Biochemist: The target is a bacterial 4Fe-4S ferredoxin, an iron-sulfur protein, and the binder is a nanobody.

The target sequence is: MSLYYIYQDHNRCIGCFACEVHCKTNKGLGPGPRLCRIIPTEIKAINEQVVQRFIFMPCFHCEDPWCVKACPTGAMQKRAKDGIVFVEPNLCVGCKNCITACPWGIPQFNPETGKVVKCDYCKDRIDQGLLPACVSKCTTHALKWVSTQEASTIKREKFVKEAYANLY

The starting nanobody is: EVQLLESGGGEVQPGGSLRLSCAASGFTLSSYEMSWYRQAPGKQREWVSVIDPGGSTMYAESVKGRFTISRDNAKNTLYLQMSSLRAEDTAVYYCARKGTTPDYYGRPSWGQGTLVTVKP

Predicted starting complex, target first:
């Protein structure tokens, strides 16, 4: 079961793309594959101010991952201890079945290696007590590495602050 | 208890044929994705072929057209028919079940391997 995930506070995210760059750097990736994406939403004008949101999309490390089911070699695996889904490169043959099986196409093909790579929540860093690279380098602290319980608390506190700010 | 026992390896001349067998016990073979892998001396283990529960097969490019994976559900046995063998096919061949280990979902379980040697 995944105990932790990457929470995005959309009000803090400014779309700087630092998370994408640090993810590629931490994974040693060349041009092409991006293991997480910042996706801008439609630009809107609200009260003469430009408003745009940025959606952070890493891998979601599903409870019942279709990418693991689709992998013919067992390269795509899920860790029992924390639910992290990852690729074992020595077993990967580059068939891309995992990309097709993922509803969001999250796994990426790396043409330099001929193998699939995917966001693994930076499991090597997590195992050392560090934060995922994208979280540790988020300039506005919009990304947080949190449990489900922590995320629920954050959302409830934010709702109360915003609701009471409007009352005054 | 899950066990996989490979057999049928041996020495063969280039262009020759062998059939490898993998006797499975402790589970119903036809309910799982079953694979063959091989490991040449000094090299990493590489995937060769897979058959899924529905009978669909896939092959590594290096063996397409020369190797055929099959199974006999009555004998609970997986097969690899190898033909047109080449020197680069020399390796220990492993039978594998895609499944769950205590620490990982999706990691293969391995047999002991059977040696195939293609001599010039």
């Amino acid at each position: 079961m995944s105990l932790y995930y990457i929470y995005q506070d959309h009000n803090r995210c400014i779309g700087c793309f630092a998370c994408e760059v640090h993810c590629k750097t931490n994974k040693g990736l060349g041009p092409g594959p991006r293991l997480c994406r910042i996706i801008p939403t439609e630009i809107k004008a609200i009260n003469e101010q430009v408003v745009q949101r940025f959606i952070f999309m890493p891998c979601f490390h599903c409870e019942d991952p279709w990418c693991v089911k689709a992998c013919p070699t067992g390269a795509m695996q899920k860790r029992a201890k924390d639910g992290i889904v990852f690729v074992e490169p020595n077993l990967c043959v580059g068939c891309k079945n995992c990309i097709t099986a993922c509803p969001w196409g999250i796994p990426q093909f790396n043409p330099e290696t001929g193998k699939v790579v995917k966001c693994d929540y930076c499991k090597d860093r997590i195992d050392q007590g560090l934060l995922p690279a994208c979280v540790s380098k988020c300039t506005t602290h919009a990304l947080k590495w949190v449990s489900t319980q922590e995320a629920s608390t954050i959302k409830r506190e934010k709702f109360v602050k915003e609701a009471y700010a409007n009352l005054y | 208890e899950v066990q996989l026992l490979e057999s049928g390896g041996g020495e063969v001349q280039p262009g020759g044929s062998l059939r490898l067998s993998c006797a499975a016990s402790g589970f119903t073979l036809s309910s799982y994705e079953m694979s063959w892998y091989r490991q040449a001396p000094g090299k990493q283990r590489e995937w060769v072929s897979v058959i899924d529960p529905g009978g669909s097969t896939m092959y590594a490019e290096s063996v397409k057209g020369r190797f055929t994976i099959s199974r006999d559900n009555a004998k609970n046995t997986l097969y690899l028919q190898m033909s047109s063998l080449r020197a680069e096919d020399t390796a220990v061949y492993y039978c594998a079940r895609k499944g769950t280990t205590p620490d990982y979902y999706g990691r293969p379980s391995w047999g002991q391997g059977t040696l195939v040697t293609v001599k010039p």

Where is the site?

Structural biologist: It spans target residues D64 to A80, taking in loops, a short helix and a strand, along with F86, N90, L91 and V93. All structures and effects on binding here are a model's predictions, plausible perhaps, but not measurements. Numbering runs sequentially along each chain, without an antibody scheme.

The nanobody's framework residues Y37 and W47 rest against target T73, Q44 hydrogen-bonds to target N90, and V50 and M58 of CDR2 meet target P72. CDR3 lies across the stretch from target P65 to A80.

Biochemist: What does M58→F/G106→Y do to the nanobody?

Structural biologist: It ranks far worse than the start. Binder M58 originally leans on target P72, while G106 grazes target V68, G74, M76 and Q77. The candidate has no reliable placement, so its new contacts are unknown. A tyrosine may not fit where glycine sits, but either substitution could be responsible.

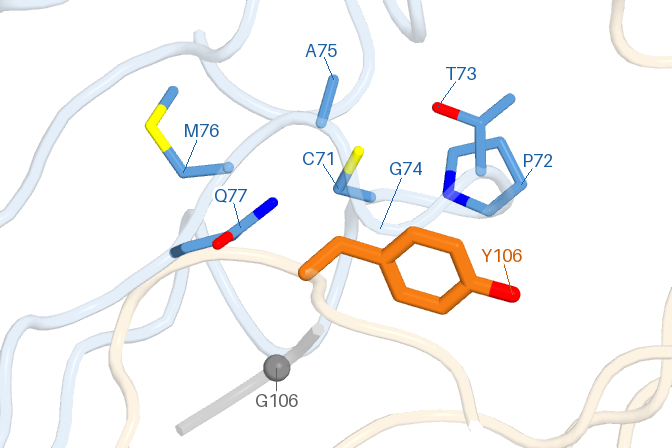
G106→Y is laid onto the earlier pose near target G74, M76 and Q77, with the old side chain gray, the new one orange and target residues blue. Only one of the repeated predictions is pictured each time, with dashes for its possible hydrogen bonds; some don't hold up in repeat predictions, and the text doesn't count them.

Biochemist: And K98→Y/G106→S?

Structural biologist: Predicted binding is much weaker than for the start. Binder K98 donates hydrogen bonds to the backbone of target V68, K69 and C71. Tyrosine cannot reproduce an ammonium group's hold on clustered carbonyls, and serine adds bulk at 106. Either might explain why no convincing complex emerges.

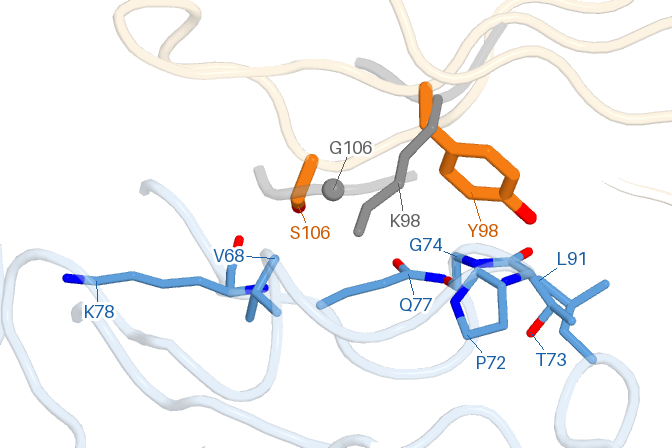
K98→Y/G106→S is overlaid on the earlier pose near target V68, G74 and Q77.

Biochemist: What about P108→D alone?

Structural biologist: That is expected to hurt badly. Binder P108 nestles against target G74 and L91, and with aspartate the pose becomes uncertain. A charge probably suits this nonpolar patch poorly, and the loop also loses proline's rigidity. The start remains the working design.

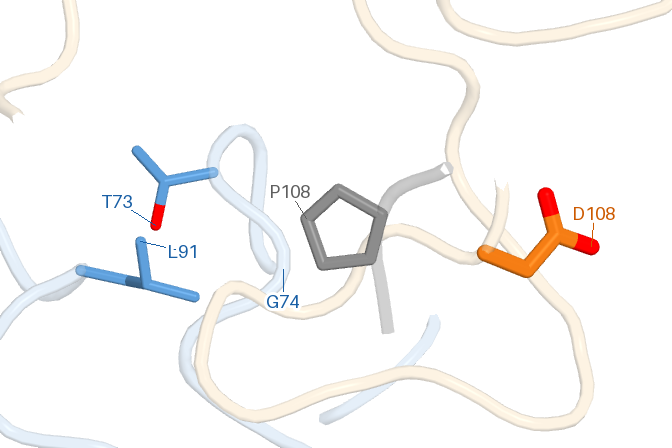
P108→D is shown on the earlier pose beside target T73, G74 and L91.

Biochemist: How does D52→Y/D103→E fare?

Structural biologist: It ranks better and becomes the working design. In CDR2, D52 has no lasting contact, whereas Y52 brushes target A70 and P72. In CDR3, the backbone hydrogen bond from D103 to target A80 gives way to a light touch by E103.

Elsewhere, binder W47 gains a hydrogen bond to the backbone of target P72, binder Y105 gains one to target D64, and binder Y104 leaves target R79 and F86. The benefit may come from this resettling, but neither substitution can be credited alone.

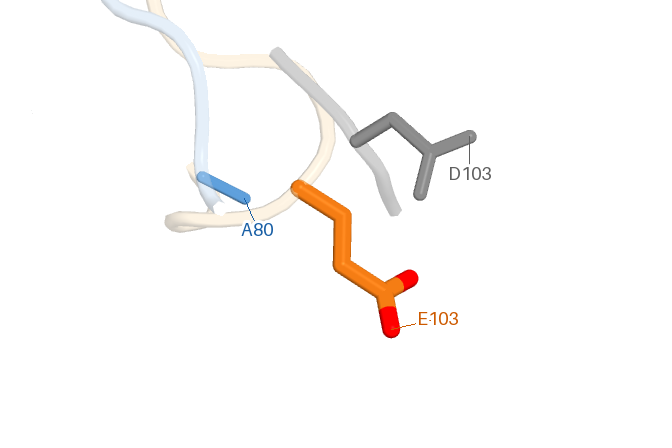
D103→E is shown beside target A80.

Biochemist: What happens with P102→K/P108→N?

Structural biologist: It greatly underperforms the working design in silico. Binder P102 only skims target K78 and A80, while P108 sits against target G74 and L91. The candidate's contacts cannot be assigned. Losing P108 again is a plausible cause, even with a neutral replacement, though lysine near target K78 could add repulsion.

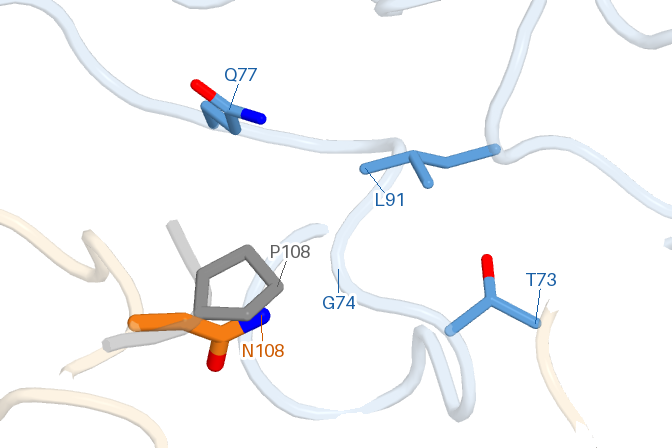
P108→N is laid onto the earlier pose near target G74, Q77 and L91.

Biochemist: And Y52→L/Y105→N?

Structural biologist: The predicted effect is strongly negative, with no dependable pose. Binder Y52 makes only glancing contacts, but Y105 lies against target P65, V68 and K78, hydrogen-bonds to target D64 and pairs its backbone with that of K78. Asparagine could keep the backbone pairing, yet lacks the ring's surface and reach. I suspect that substitution more, although it isn't isolated.

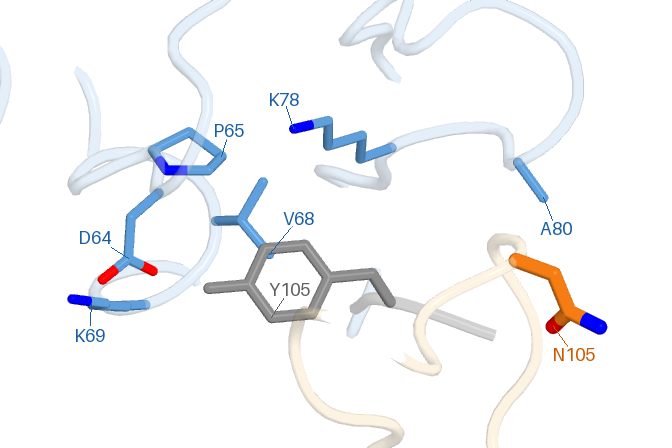
Y105→N is overlaid on the earlier pose among target D64, P65, V68 and K78.

Biochemist: Where does E103→D/G106→N land?

Structural biologist: It ranks far worse, and its position on the target is unresolved. Binder E103 only grazes target A80, and aspartate restores the starting residue. The likelier problem is asparagine crowding the space between binder position 106 and target V68, M76 and Q77.

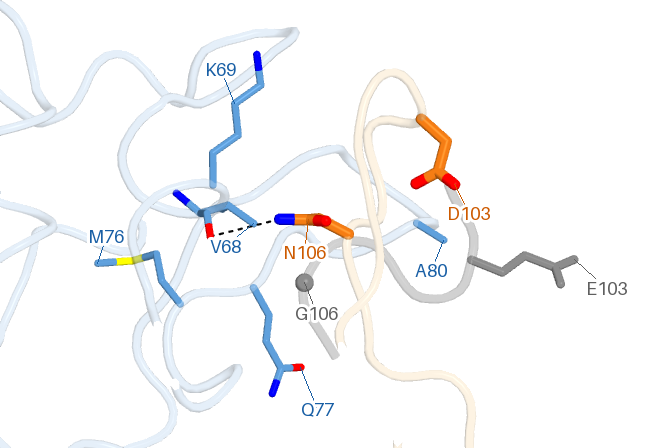
E103→D/G106→N is shown with target V68, M76, Q77 and A80.

Biochemist: What of E103→Y/Y105→R?

Structural biologist: Predicted binding is far weaker, and no trustworthy interface remains to inspect. Binder E103 has little contact to lose, whereas the Y105 ring covers target P65 and V68. Arginine might pair with target D64, but it would bring a flexible, positive side chain near target K69 and K78. The tyrosine at 103 may also contribute.

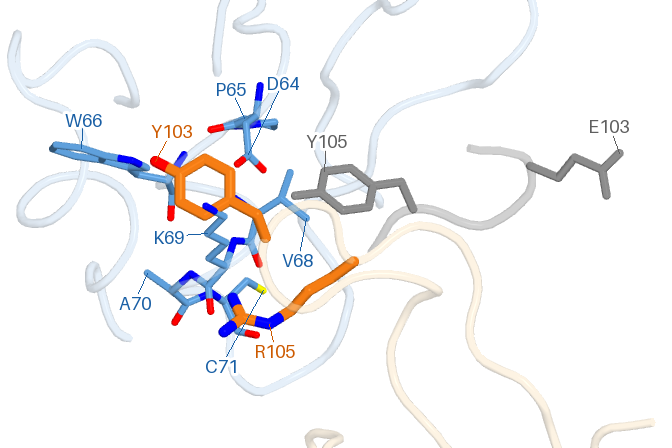
E103→Y/Y105→R is laid onto the earlier pose with target D64, P65, V68 and K69.

Biochemist: Now take Y104→D.

Structural biologist: The predicted effect is about neutral, so the working design keeps Y104. Neither tyrosine nor aspartate holds a steady target contact in this background, which may be why so large a chemical change matters so little.

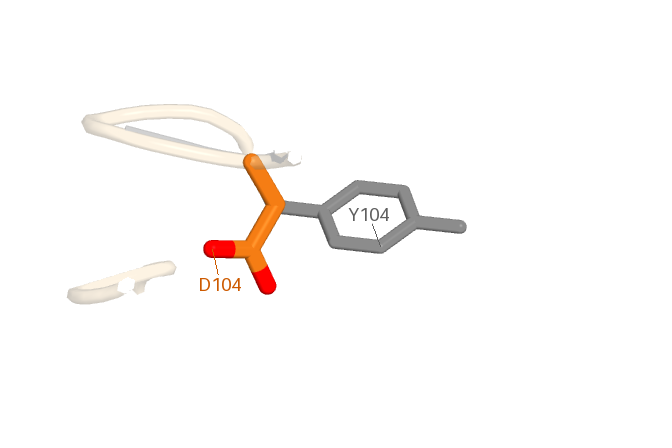
Y104→D is shown with no target residue close enough to draw.

Biochemist: And K98→S?

Structural biologist: It is expected to hurt severely, leaving the nanobody without a clear placement. Serine is presumably too short to reach the backbone carbonyls of target V68, K69 and C71, and it lacks the positive charge they favor. This time the loss traces to binder K98 alone.

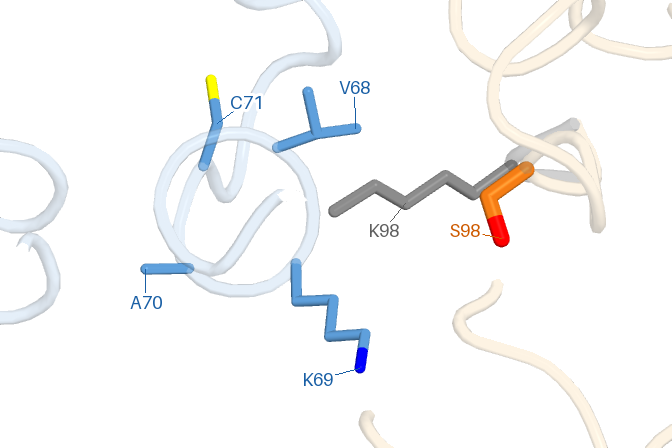
K98→S is shown on the earlier pose facing target V68, K69 and C71.

Biochemist: How about P102→D/R107→E?

Structural biologist: This candidate ranks much worse. In the working design, R107 lies along target Q77 and P102 lightly touches target K78 and A80. The new arrangement is too uncertain to read. Glutamate may not replace arginine's long packing surface, or the added negative charges may distort CDR3, but the two substitutions cannot be separated.

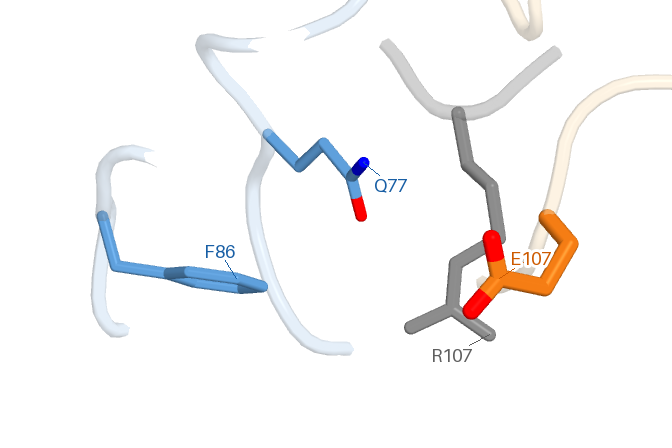
R107→E is overlaid on the earlier pose near target Q77 and F86.

Biochemist: What does G99→L/P102→G do?

Structural biologist: It outperforms the working design in silico and is carried forward, along with Y52 and E103. Neither G99 nor L99 has a stable target contact, and G102 just brushes target A80, where proline also skims target K78.

The larger changes are nearby. Binder E103 gains a backbone hydrogen bond with target A80, and binder Y104 returns to target R79 and F86. Meanwhile, binder K98 loses its bond to target K69, and binder Y105 its bond to target D64. I infer a shift in loop shape, which either substitution could cause.

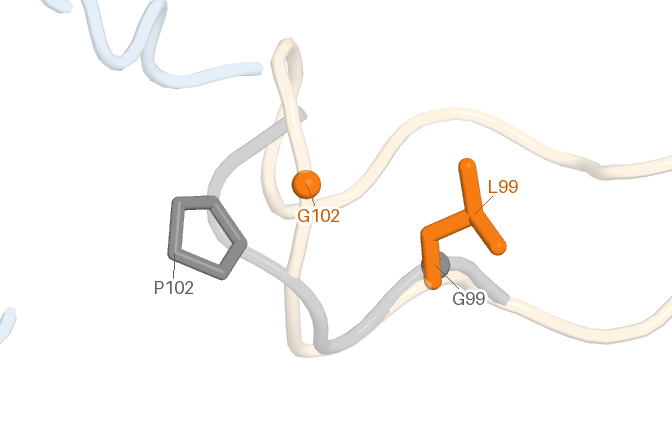
G99→L/P102→G is shown with the old binder laid onto the new pose and no target residue near enough to draw.

Biochemist: From there, what about Y104→K?

Structural biologist: Predicted binding is much weaker. The tyrosine now rests on target R79 and F86, whereas lysine only grazes target K78. Binder R107 also loses a hydrogen bond to target Q77, although the bonds to target K69 and D64 return. A positive charge probably sits poorly beside target K78 and R79.

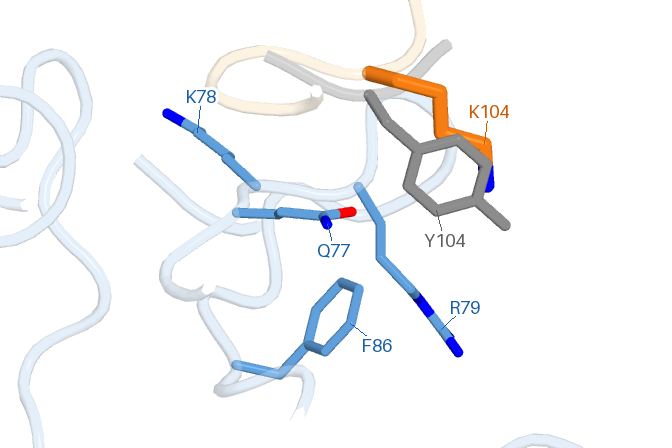
Y104→K is shown with target Q77, K78, R79 and F86.

Biochemist: And G106→A?

Structural biologist: The predicted effect is sharply negative. Glycine fits close to target V68, G74, M76 and Q77, and adding just a methyl group leaves no credible pose. Either there is no room, or the loop needs a backbone conformation that glycine allows. Both readings fit the earlier candidates that change 106.

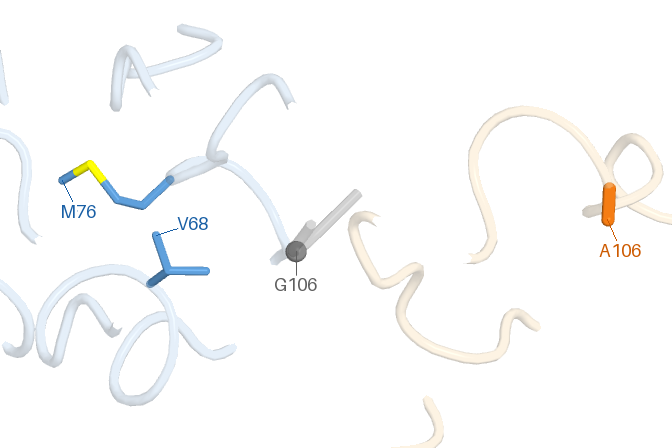
G106→A is laid onto the earlier pose beside target V68 and M76.

Biochemist: How does E103→F compare?

Structural biologist: It underperforms in silico by a wide margin. Both residues make the same backbone hydrogen bond with target A80, so the contacts don't explain the result. The working design keeps E103.

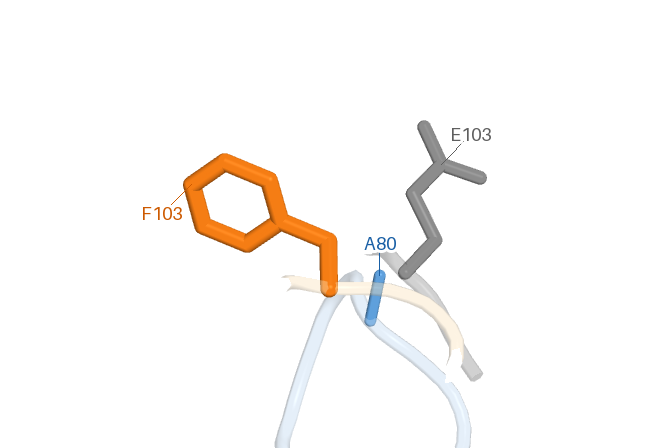
E103→F is shown beside target A80, with the old binder laid onto the new pose.

Biochemist: What about Y104→D in the current background?

Structural biologist: Here it ranks better and becomes the working design. Binder D104 trades the ring's contact with target R79 and F86 for a hydrogen bond to the backbone of target A80. Binder E103 loses its bond to that same residue, binder Y105 its packing against target K78, and binder R107 its hydrogen bond to target Q77.

A negative charge may suit target K78 and R79, consistent with the lysine result. Since the same substitution is neutral before G99→L/P102→G, the benefit seems to depend on how the loop presents it.

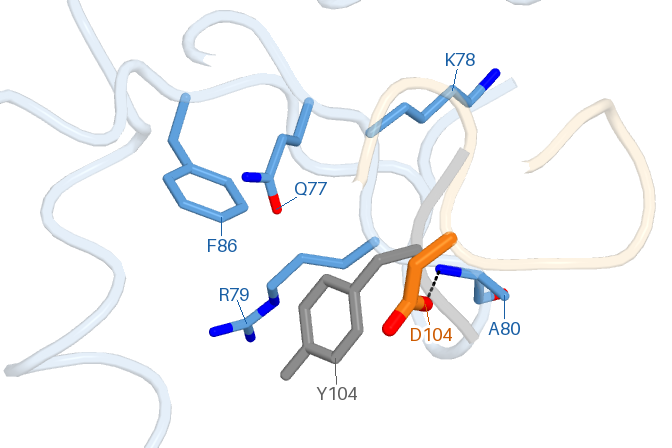
Y104→D is shown with target K78, R79, A80 and F86.

Biochemist: Which design is best overall?

Structural biologist: The one carrying D52→Y/G99→L/P102→G/D103→E/Y104→D. It ranks far better than the start, and its interface is predicted with confidence.

Its sequence is: EVQLLESGGGEVQPGGSLRLSCAASGFTLSSYEMSWYRQAPGKQREWVSVIYPGGSTMYAESVKGRFTISRDNAKNTLYLQMSSLRAEDTAVYYCARKLTTGEDYGRPSWGQGTLVTVKP

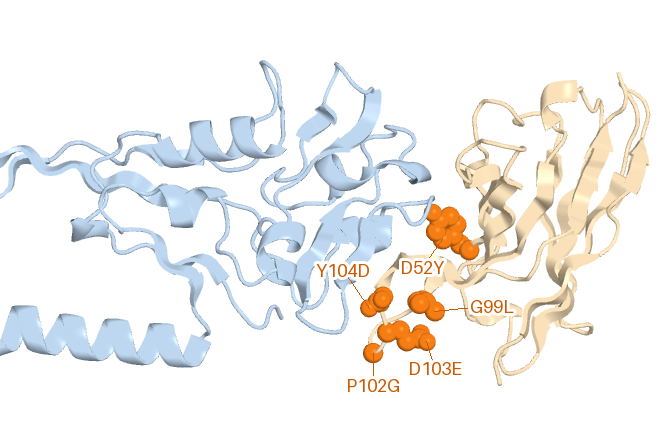
The final complex is shown with the target pale blue, the binder pale orange and side chains that differ from the start as orange spheres.

Biochemist: So what does this target want from a binder?

Structural biologist: The predictions favor keeping the core of CDR3. That means lysine at 98 to reach the backbone of target V68 and C71, glycine at 106, and proline at 108 against target G74 and L91. Tyrosine at 105, covering target P65 and V68, and arginine at 107, along target Q77, also seem preferred, though that evidence comes from paired substitutions. Binder Y37, W47 and M58 supply aromatic and nonpolar surface around target P72 and T73, and binder Q44 bonds to target N90, but no candidate changes these alone.

Gains are predicted at the edges: Y52 with E103, L99 with G102, and then aspartate at 104. The predictions argue against shortening K98, putting a polar residue in place of P108, placing phenylalanine at 103 or lysine at 104, and adding even a small side chain at 106.